Reading a minibinder against a C40 family peptidase, one variant at a time

The target is a C40 family peptidase from Pseudomonadota, and the sequence shown may be one domain of it.

Target sequence: MLAGCSSSPQNPEQSTVRASNEVASRALGFAKQMLGKPYKYAGDTPAGFDCSGLVKYSYGRAGISMPRDTQAQHRMSVLVSTRGLREGDLLFFDQEGKKKSHVGIYVGNGRFIHAPSSGGKVRIDSMNADYWKKHFVEARRV

Starting design, a 90-residue minibinder: MYDFDELEDLVYDAVVDVLKKNGVYDEEQADFLRKKLKEGLDRYEGSKDPEKLTIAVINVVFMVFLGNPYQDEIVDAAEKRAQEYLKENQ

This is the structural model for those sequences.
Amino acid sequence: MLAGCSSSPQNPEQSTVRASNEVASRALGFAKQMLGKPYKYAGDTPAGFDCSGLVKYSYGRAGISMPRDTQAQHRMSVLVSTRGLREGDLLFFDQEGKKKSHVGIYVGNGRFIHAPSSGGKVRIDSMNADYWKKHFVEARRV
Amino acid sequence: MYDFDELEDLVYDAVVDVLKKNGVYDEEQADFLRKKLKEGLDRYEGSKDPEKLTIAVINVVFMVFLGNPYQDEIVDAAEKRAQEYLKENQ
Repeated sequence: MLAGCSSSPQNPEQSTVRASNEVASRALGFAKQMLGKPYKYAGDTPAGFDCSGLVKYSYGRAGISMPRDTQAQHRMSVLVSTRGLREGDLLFFDQEGKKKSHVGIYVGNGRFIHAPSSGGKVRIDSMNADYWKKHFVEARRV
Repeated sequence: MYDFDELEDLVYDAVVDVLKKNGVYDEEQADFLRKKLKEGLDRYEGSKDPEKLTIAVINVVFMVFLGNPYQDEIVDAAEKRAQEYLKENQ
């Protein structure tokens, strides 16, 4: 039994955690390439993104078919401790009084990349910023 | 069945003890912690899963004290106290 996970990219005995880390790292890399792209309601291409559209695009480019909306992305992912955050983990927030209405991708060092409707562009923000700290719900892993 | 008010109080007290020990206690932050503990645990009201409840506590305390130089000690204390309560009350 493999410690922590059950599959690998080169052969079936390779650690699943290692394969997940590689996919998640690639997804984050694709998200970072979208920095500065405009926010677009219902957008999921480099022409413009909403929050869950950026997640779908980024993971899709890394080989993982993601559902389109934030709630479905929440349902398909698994709860993780914030002490164990890894690049590519999803951060969910309650935005404007709506539960789990916003999602971003963890980039490390307490920061995440997302497409907020406010501000109009894909950008990196800090989990330690007052607004995001106040509205944080939980972290989940694809 | 767990008493979430008791769990919140025990975790709050464990965190405040660490804050005072290290000279970083701040009343406004402690009030924020209490509010976030209630909000975070209310999402799991009725849960009998001690592992998920422990994660909920960790996530609240981790976020409240993000950037604090004593964050690891603070979160460790909160986690330990939550685990003790949940084990004793299964």

Everything here is computed, not measured: the structures are models of target and binder together, and each verdict on binding is a prediction drawn from them.

Is complex formation with the target predicted to be favoured or disfavoured by F32L/R43Q, made in the starting design, our first parent sequence? Disfavoured, by a plain margin, so the parent sequence stays as it is. Both positions are on the binder's second helix. In the parent, F32 lies against the target's K133, while R43 forms a salt bridge with the target's D94 and rests on V137. In the variant, L32 has no steady contact with the target, and Q43 forms a hydrogen bond to the target's E138 instead. A likely reason is that neutral glutamine cannot replace arginine's charge pairing with D94, though the two substitutions are not separated here.

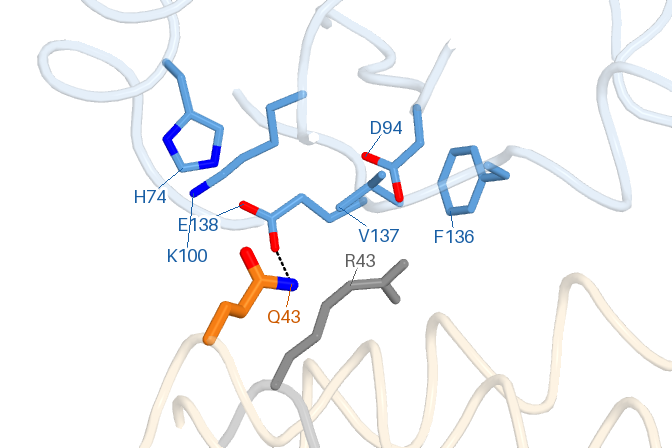
Close-up of R43Q, with the old side chain in gray, the new one in orange and the target's residues, including D94, V137 and E138, in blue. Only one of the repeated predictions is pictured each time, with dashes for its possible hydrogen bonds; the text goes by what most predictions agree on, which may be fewer bonds.

True or false: F32Y/K36L/F62L is predicted to strengthen binding to the target. False; predicted binding gets much weaker, and the parent sequence is kept. In the parent, F32 touches the target's K133, K36 on the same helix hydrogen-bonds to the backbone of K134, and F62 on the third helix covers T82 and R83. The model finds no arrangement of this variant that it trusts, so the new contacts cannot be read. One plausible factor is that leucine at position 36 has no polar group with which to keep the hydrogen bond to K134. With three substitutions made together, the share of each stays unknown.

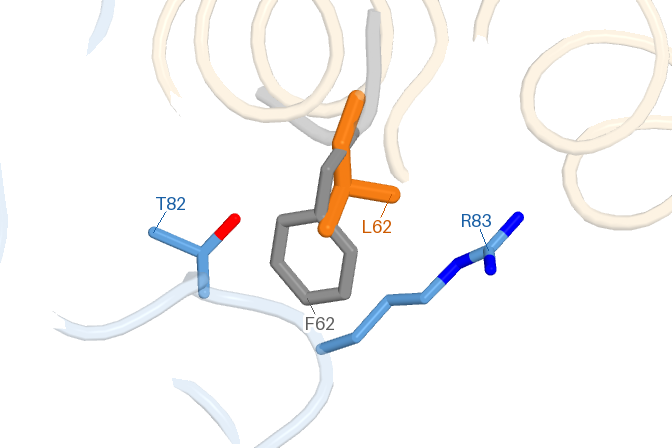
Close-up of F62L, with the target's T82 and R83.

Relative to the parent sequence, would M63Q/D72W be expected to raise or lower binding to the target? Lower it, most likely, and by a large amount; neither substitution is carried forward. M63, on the third helix, sits against the target's M127 and F136, a greasy patch. D72, on the fourth helix, forms a salt bridge with the target's R83. Again the model gives no reliable placement for the variant. The chemistry suggests a mismatch at both sites: glutamine is more polar than methionine, and tryptophan has no negative charge to offer an arginine. Which matters more cannot be told from this pair.

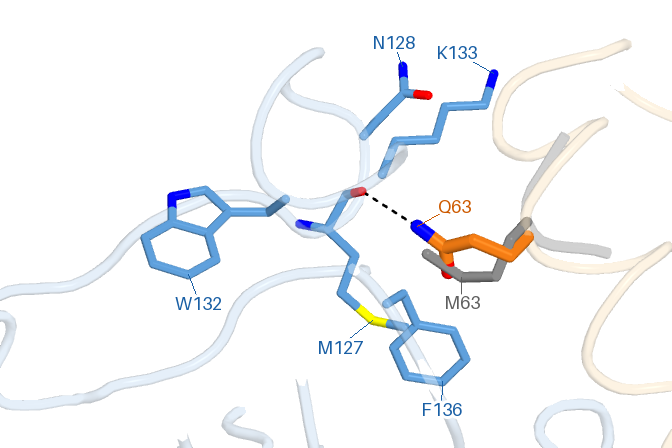
Close-up of M63Q, with target residues including M127, K133 and F136.

What is predicted to happen to binding if we go with F32E/R43E/Y44D? Binding gets far weaker, and the parent sequence stands. All three positions are on the second helix. F32 starts against the target's K133, R43 pairs with D94 and leans on V137, and Y44 hydrogen-bonds to E138. Afterwards E32 and D44 have no steady contact with the target, and E43 only grazes K99. The substitutions add negative charge near the target's own acids, D94 and E138, so repulsion is a reasonable inference. It does not tell us which of the three does the most harm.

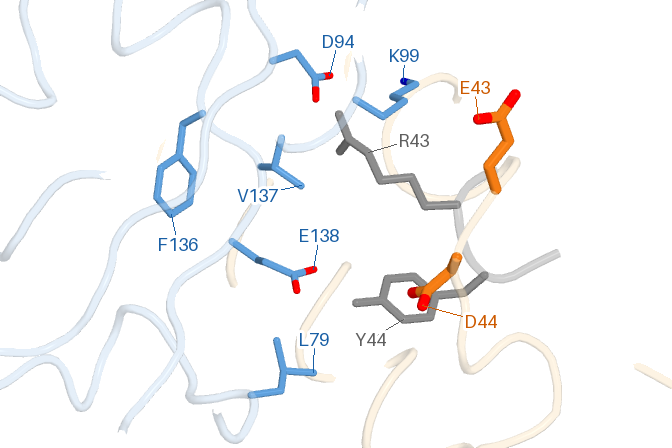
Close-up of R43E and Y44D, with target residues including D94, K99, V137 and E138.

Tell me whether the G40A/E84Q variant is predicted to gain or lose affinity for the target. It gains affinity, by a plain margin, and both substitutions pass into the new parent sequence. G40 is on the second helix and E84 on the fourth, and neither side chain steadily contacts the target before or after the change. The one difference seen at the interface is a loss: R43 no longer forms its salt bridge with the target's D94. The contacts therefore do not explain the gain. They do show that this salt bridge is not indispensable to a better prediction.

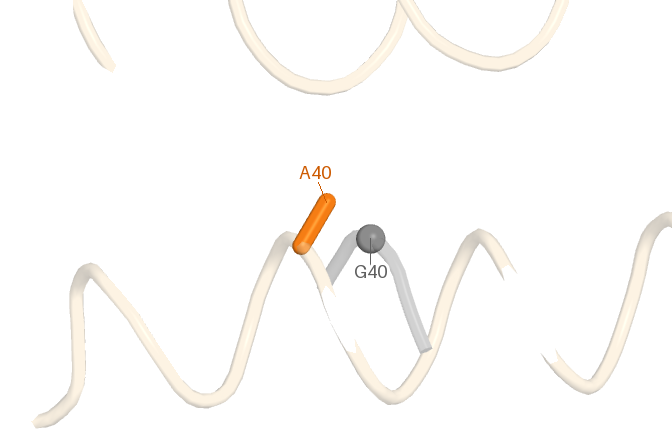
Close-up of G40A, where no target residue is close enough to be drawn.

Imagine a version of this binder that differs from the parent sequence only by K52E/V60I. How would its predicted affinity for the target compare? Higher than the parent's, by a plain margin, and this variant becomes the parent sequence. Both positions are on the third helix. K52 rests on the target's L79, and E52 makes only slight contact there. V60 has no steady contact, whereas the larger I60 just reaches F136 and V137. Nearby, K36 adds a hydrogen bond to the backbone of F136, while N59 gives up its hydrogen bonds to T82, now touching E138 and hydrogen-bonding to the backbone of A139. Isoleucine's extra nonpolar bulk may help beside F136 and V137, but the pair is not separated.

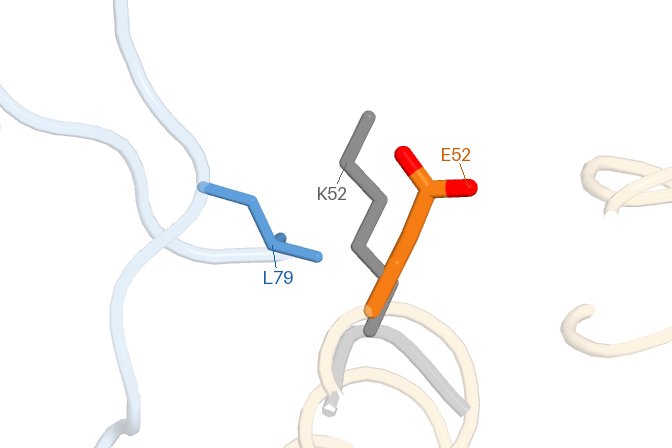
Close-up of K52E, with the target's L79.

Is complex formation with the target predicted to be favoured or disfavoured by E52D/I60T? Strongly disfavoured, so E52 and I60 remain. D52 actually makes fuller contact with the target's L79 than E52 does, but T60 loses the light touch on F136 and V137. N59 returns to hydrogen bonding with T82 and leaves E138 and A139, and I55 loses its contact with V80. Threonine is smaller and more polar than isoleucine, which may suit the nonpolar surface less well. The size of the drop is more than that faint contact would obviously account for.

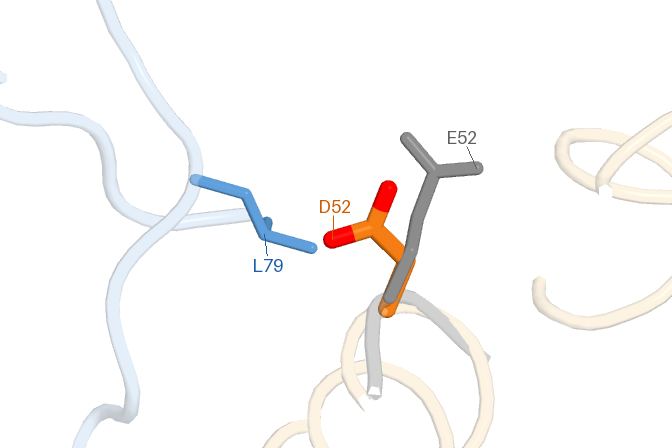
Close-up of E52D, with the target's L79.

True or false: K36L/F62A/M63Q is predicted to strengthen binding to the target. False; predicted binding gets much weaker, and the parent sequence is unchanged. In the parent, K36 hydrogen-bonds to the backbone of the target's K134 and F136, F62 covers T82 and R83, and M63 sits against M127 and F136. The variant has no placement the model can vouch for. Cutting phenylalanine down to alanine removes most of the side chain available to cover T82 and R83, a likely contributor, but the other two substitutions also touch contact positions.

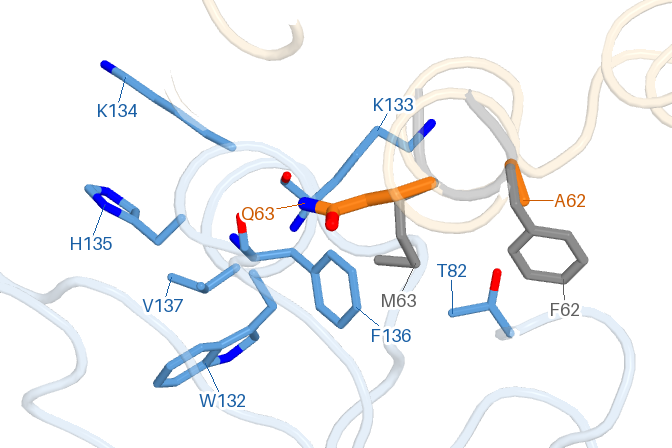
Close-up of M63Q and F62A, with the variant laid onto the earlier design's pose and target residues including T82, K134 and F136.

Relative to the parent sequence, would M63Y/D76Q be expected to raise or lower binding to the target? Lower it, most likely, and by a large amount, so both residues stay as they were. M63 is the methionine lying against the target's M127 and F136, and D76, on the fourth helix, forms a salt bridge with R83. The model cannot settle the variant's position, leaving the new contacts unknown. Glutamine is polar, as aspartate is, but neutral, so the loss of charge opposite R83 is a fair suspicion. Tyrosine's bulk at position 63 could matter too.

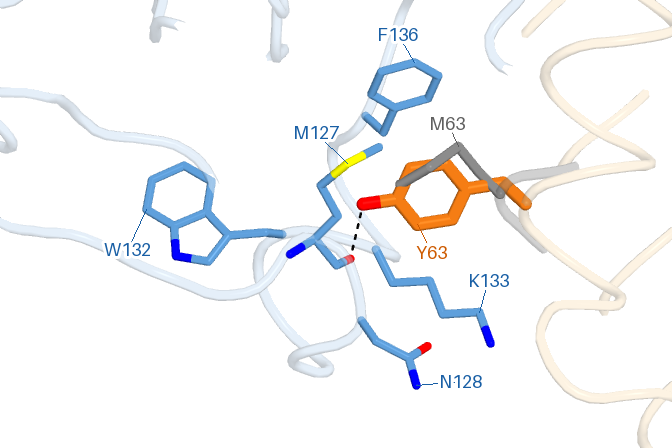
Close-up of M63Y, with target residues including M127, K133 and F136.

What is predicted to happen to binding if we go with L66R/E79T? Binding gets far weaker, and the parent sequence is retained. L66 lies in the loop after the third helix, where its side chain meets the target's M127 and N128 and its backbone hydrogen-bonds to K133. E79, on the fourth helix, forms a salt bridge with R83. No dependable pose emerges for the variant. An arginine at position 66 brings positive charge close to the target's K133, and threonine at 79 gives up a negative charge near R83, so both changes appear to run against the local charges.

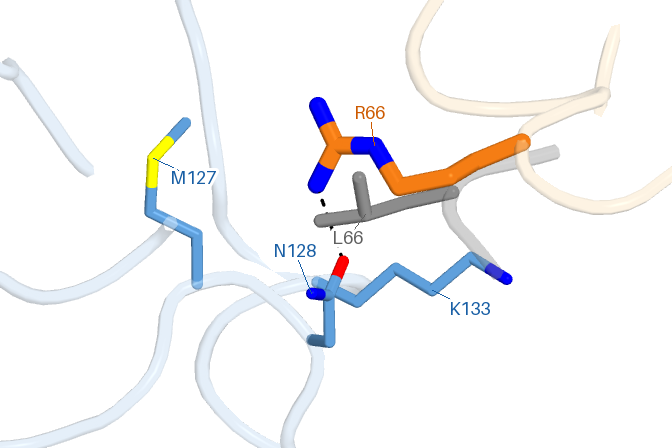
Close-up of L66R, with the target's M127, N128 and K133.

Tell me whether the F62L/D76P variant is predicted to gain or lose affinity for the target. It loses affinity, heavily, and is not carried forward. Both positions serve the target's R83: F62 touches it along with T82, and D76 pairs with it through charge. The variant's placement is too uncertain to read. Proline cannot supply the charge that aspartate does, which probably hurts. F62L also appears in an earlier losing variant, but always in company, so leucine's own effect at this position is still open.

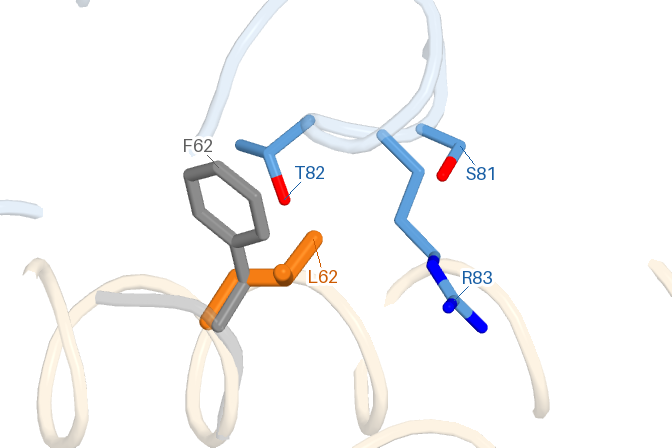
Close-up of F62L, with the variant laid onto the earlier design's pose and the target's S81, T82 and R83.

Imagine a version of this binder that differs from the parent sequence only by E52A/I60M/D76E. How would its predicted affinity for the target compare? Far lower than the parent's, so the parent sequence holds. A52 still just touches the target's L79, and M60 makes fuller contact with F136 and V137 than I60 does. E76, however, has no steady contact, and the salt bridge with R83 is gone. N59 also shifts from E138 back to T82, while Y44 loses L79 and I55 loses V80. Glutamate keeps the negative charge but is longer than aspartate, so size may matter at position 76. More contact at position 60 does not rescue the variant.

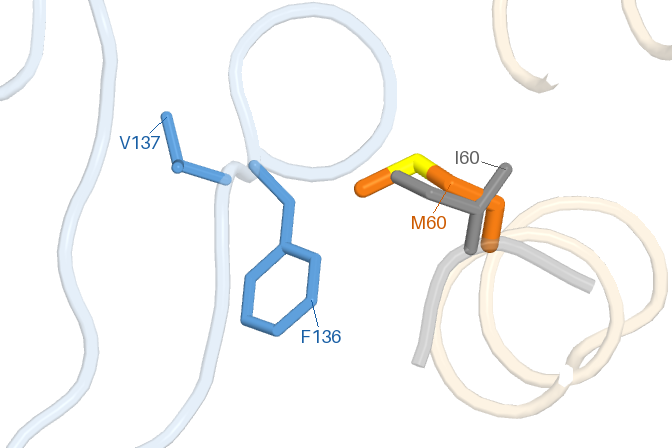
Close-up of I60M, with the target's F136 and V137.

Is complex formation with the target predicted to be favoured or disfavoured by I58A/D76F? Strongly disfavoured, and the parent sequence is kept. I58, on the third helix, lies against the target's R83, and D76 forms its salt bridge with the same residue. Afterwards A58 only brushes T82, and F76 has just a glancing contact with R83. N59 again takes up hydrogen bonds with T82 and leaves E138 and A139. The likely reason is that R83 loses both a nonpolar neighbour and a charged partner, though the pair does not show which loss costs more.

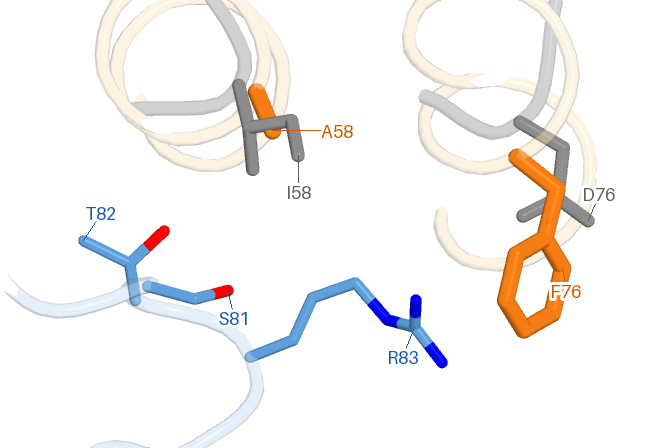
Close-up of I58A and D76F, with the target's S81, T82 and R83.

True or false: E52A/G67F is predicted to strengthen binding to the target. False; predicted binding gets plainly weaker, and neither substitution is adopted. A52 touches the target's L79 as lightly as E52 does. G67, in the loop beside L66, makes slight contact with N128, and the much larger F67 makes a fuller one. Elsewhere, Y44 loses L79, I55 loses V80, and N59 swaps E138 for S81 and T82. The added contact at position 67 does not bring a better prediction, and the contacts alone point to no clear cause.

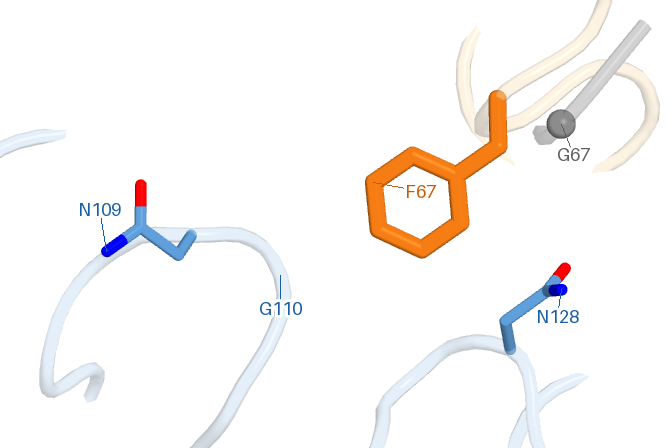
Close-up of G67F, with the target's N109, G110 and N128.

Relative to the parent sequence, would F4V/E45R/I55L be expected to raise or lower binding to the target? Raise it, most likely, by a plain margin, and all three substitutions enter the new parent sequence. F4, on the first helix, and E45, in a loop, have no steady contact with the target before or after. I55, on the third helix, sits against L79, V80 and S81; L55 keeps L79 and S81 but not V80. Y44 gains a hydrogen bond to the target's R140 and gives up its contact with L79. Leucine and isoleucine are alike in size and greasiness, which may be why the contact near L79 survives, but the source of the gain is not isolated.

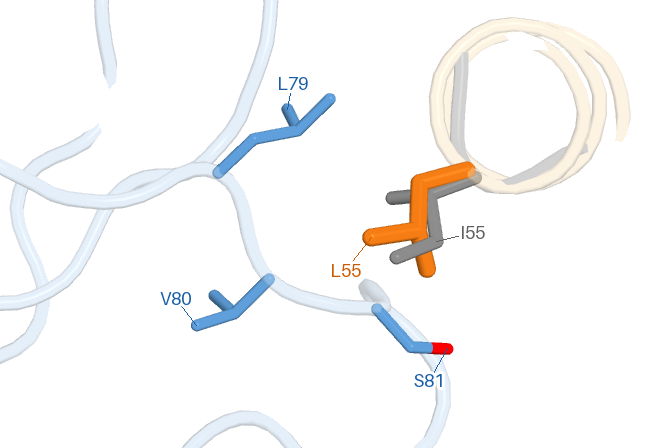
Close-up of I55L, with the target's L79, V80 and S81.

What is predicted to happen to binding if we go with D76G/E79L? Binding gets plainly weaker, and the parent sequence stays. Both residues begin in salt bridges with the target's R83. G76 has no steady contact, L79 only skims R83, and D72, though unaltered, loses its own salt bridge there. Removing two negative charges beside an arginine is the probable reason.

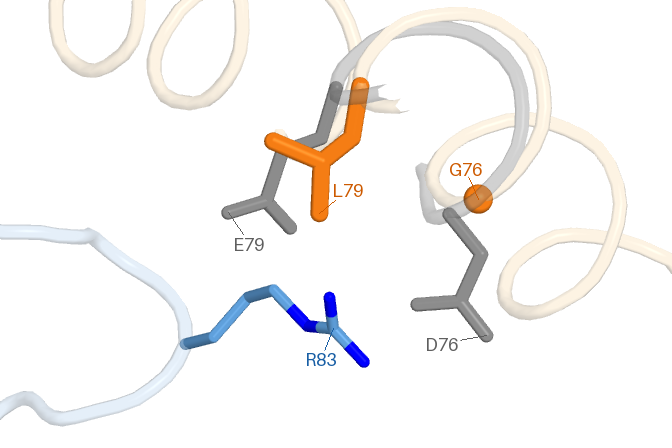
Close-up of E79L and D76G, with the target's R83.

The best design overall is therefore the parent sequence that includes F4V/E45R/I55L. Against the starting design it carries F4V, G40A, E45R, K52E, I55L, V60I and E84Q, and it is predicted to bind far better.

Final design: MYDVDELEDLVYDAVVDVLKKNGVYDEEQADFLRKKLKEALDRYRGSKDPEELTLAVINIVFMVFLGNPYQDEIVDAAEKRAQQYLKENQ

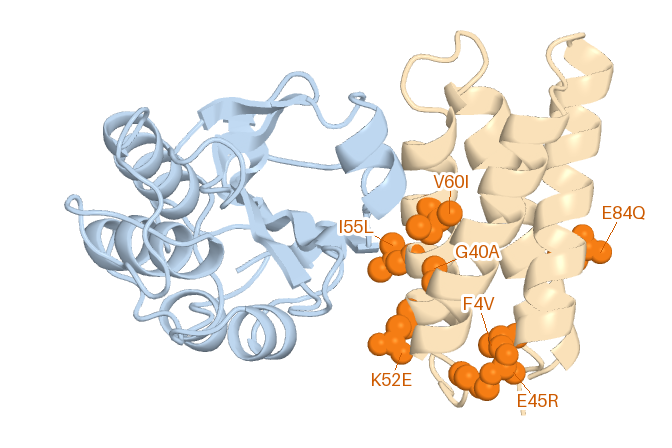
The whole final complex, with the target in pale blue, the binder in pale orange and the side chains that differ from the start as orange spheres.

What does this target want from a binder? The predictions favor acids facing the target's R83, at D72, D76 and E79, with nonpolar I58 and F62 beside them. Every change tried at D76 loses, even glutamate, though always alongside another substitution. They also favor nonpolar side chains at M63 and L66, near M127, and at position 55, near L79, where leucine serves well. On the second helix, keep F32, K36, R43 and Y44: lysine and tyrosine supply hydrogen bonds, and an acid at 43 looks a poor choice near D94 and E138. At position 60, isoleucine has the best support. N59 is best left to reach E138 and A139, since the later variants that lose its contact with E138 all fare worse.

Avoid polar or charged replacements on the greasy patches and neutral ones opposite R83. Do not chase contact for its own sake either: I60M and G67F both add some within losing variants, while some of the gains come with changes that never touch the target. Because the substitutions always arrive in groups, treat each of these as a strong hint about a position, not a proven rule.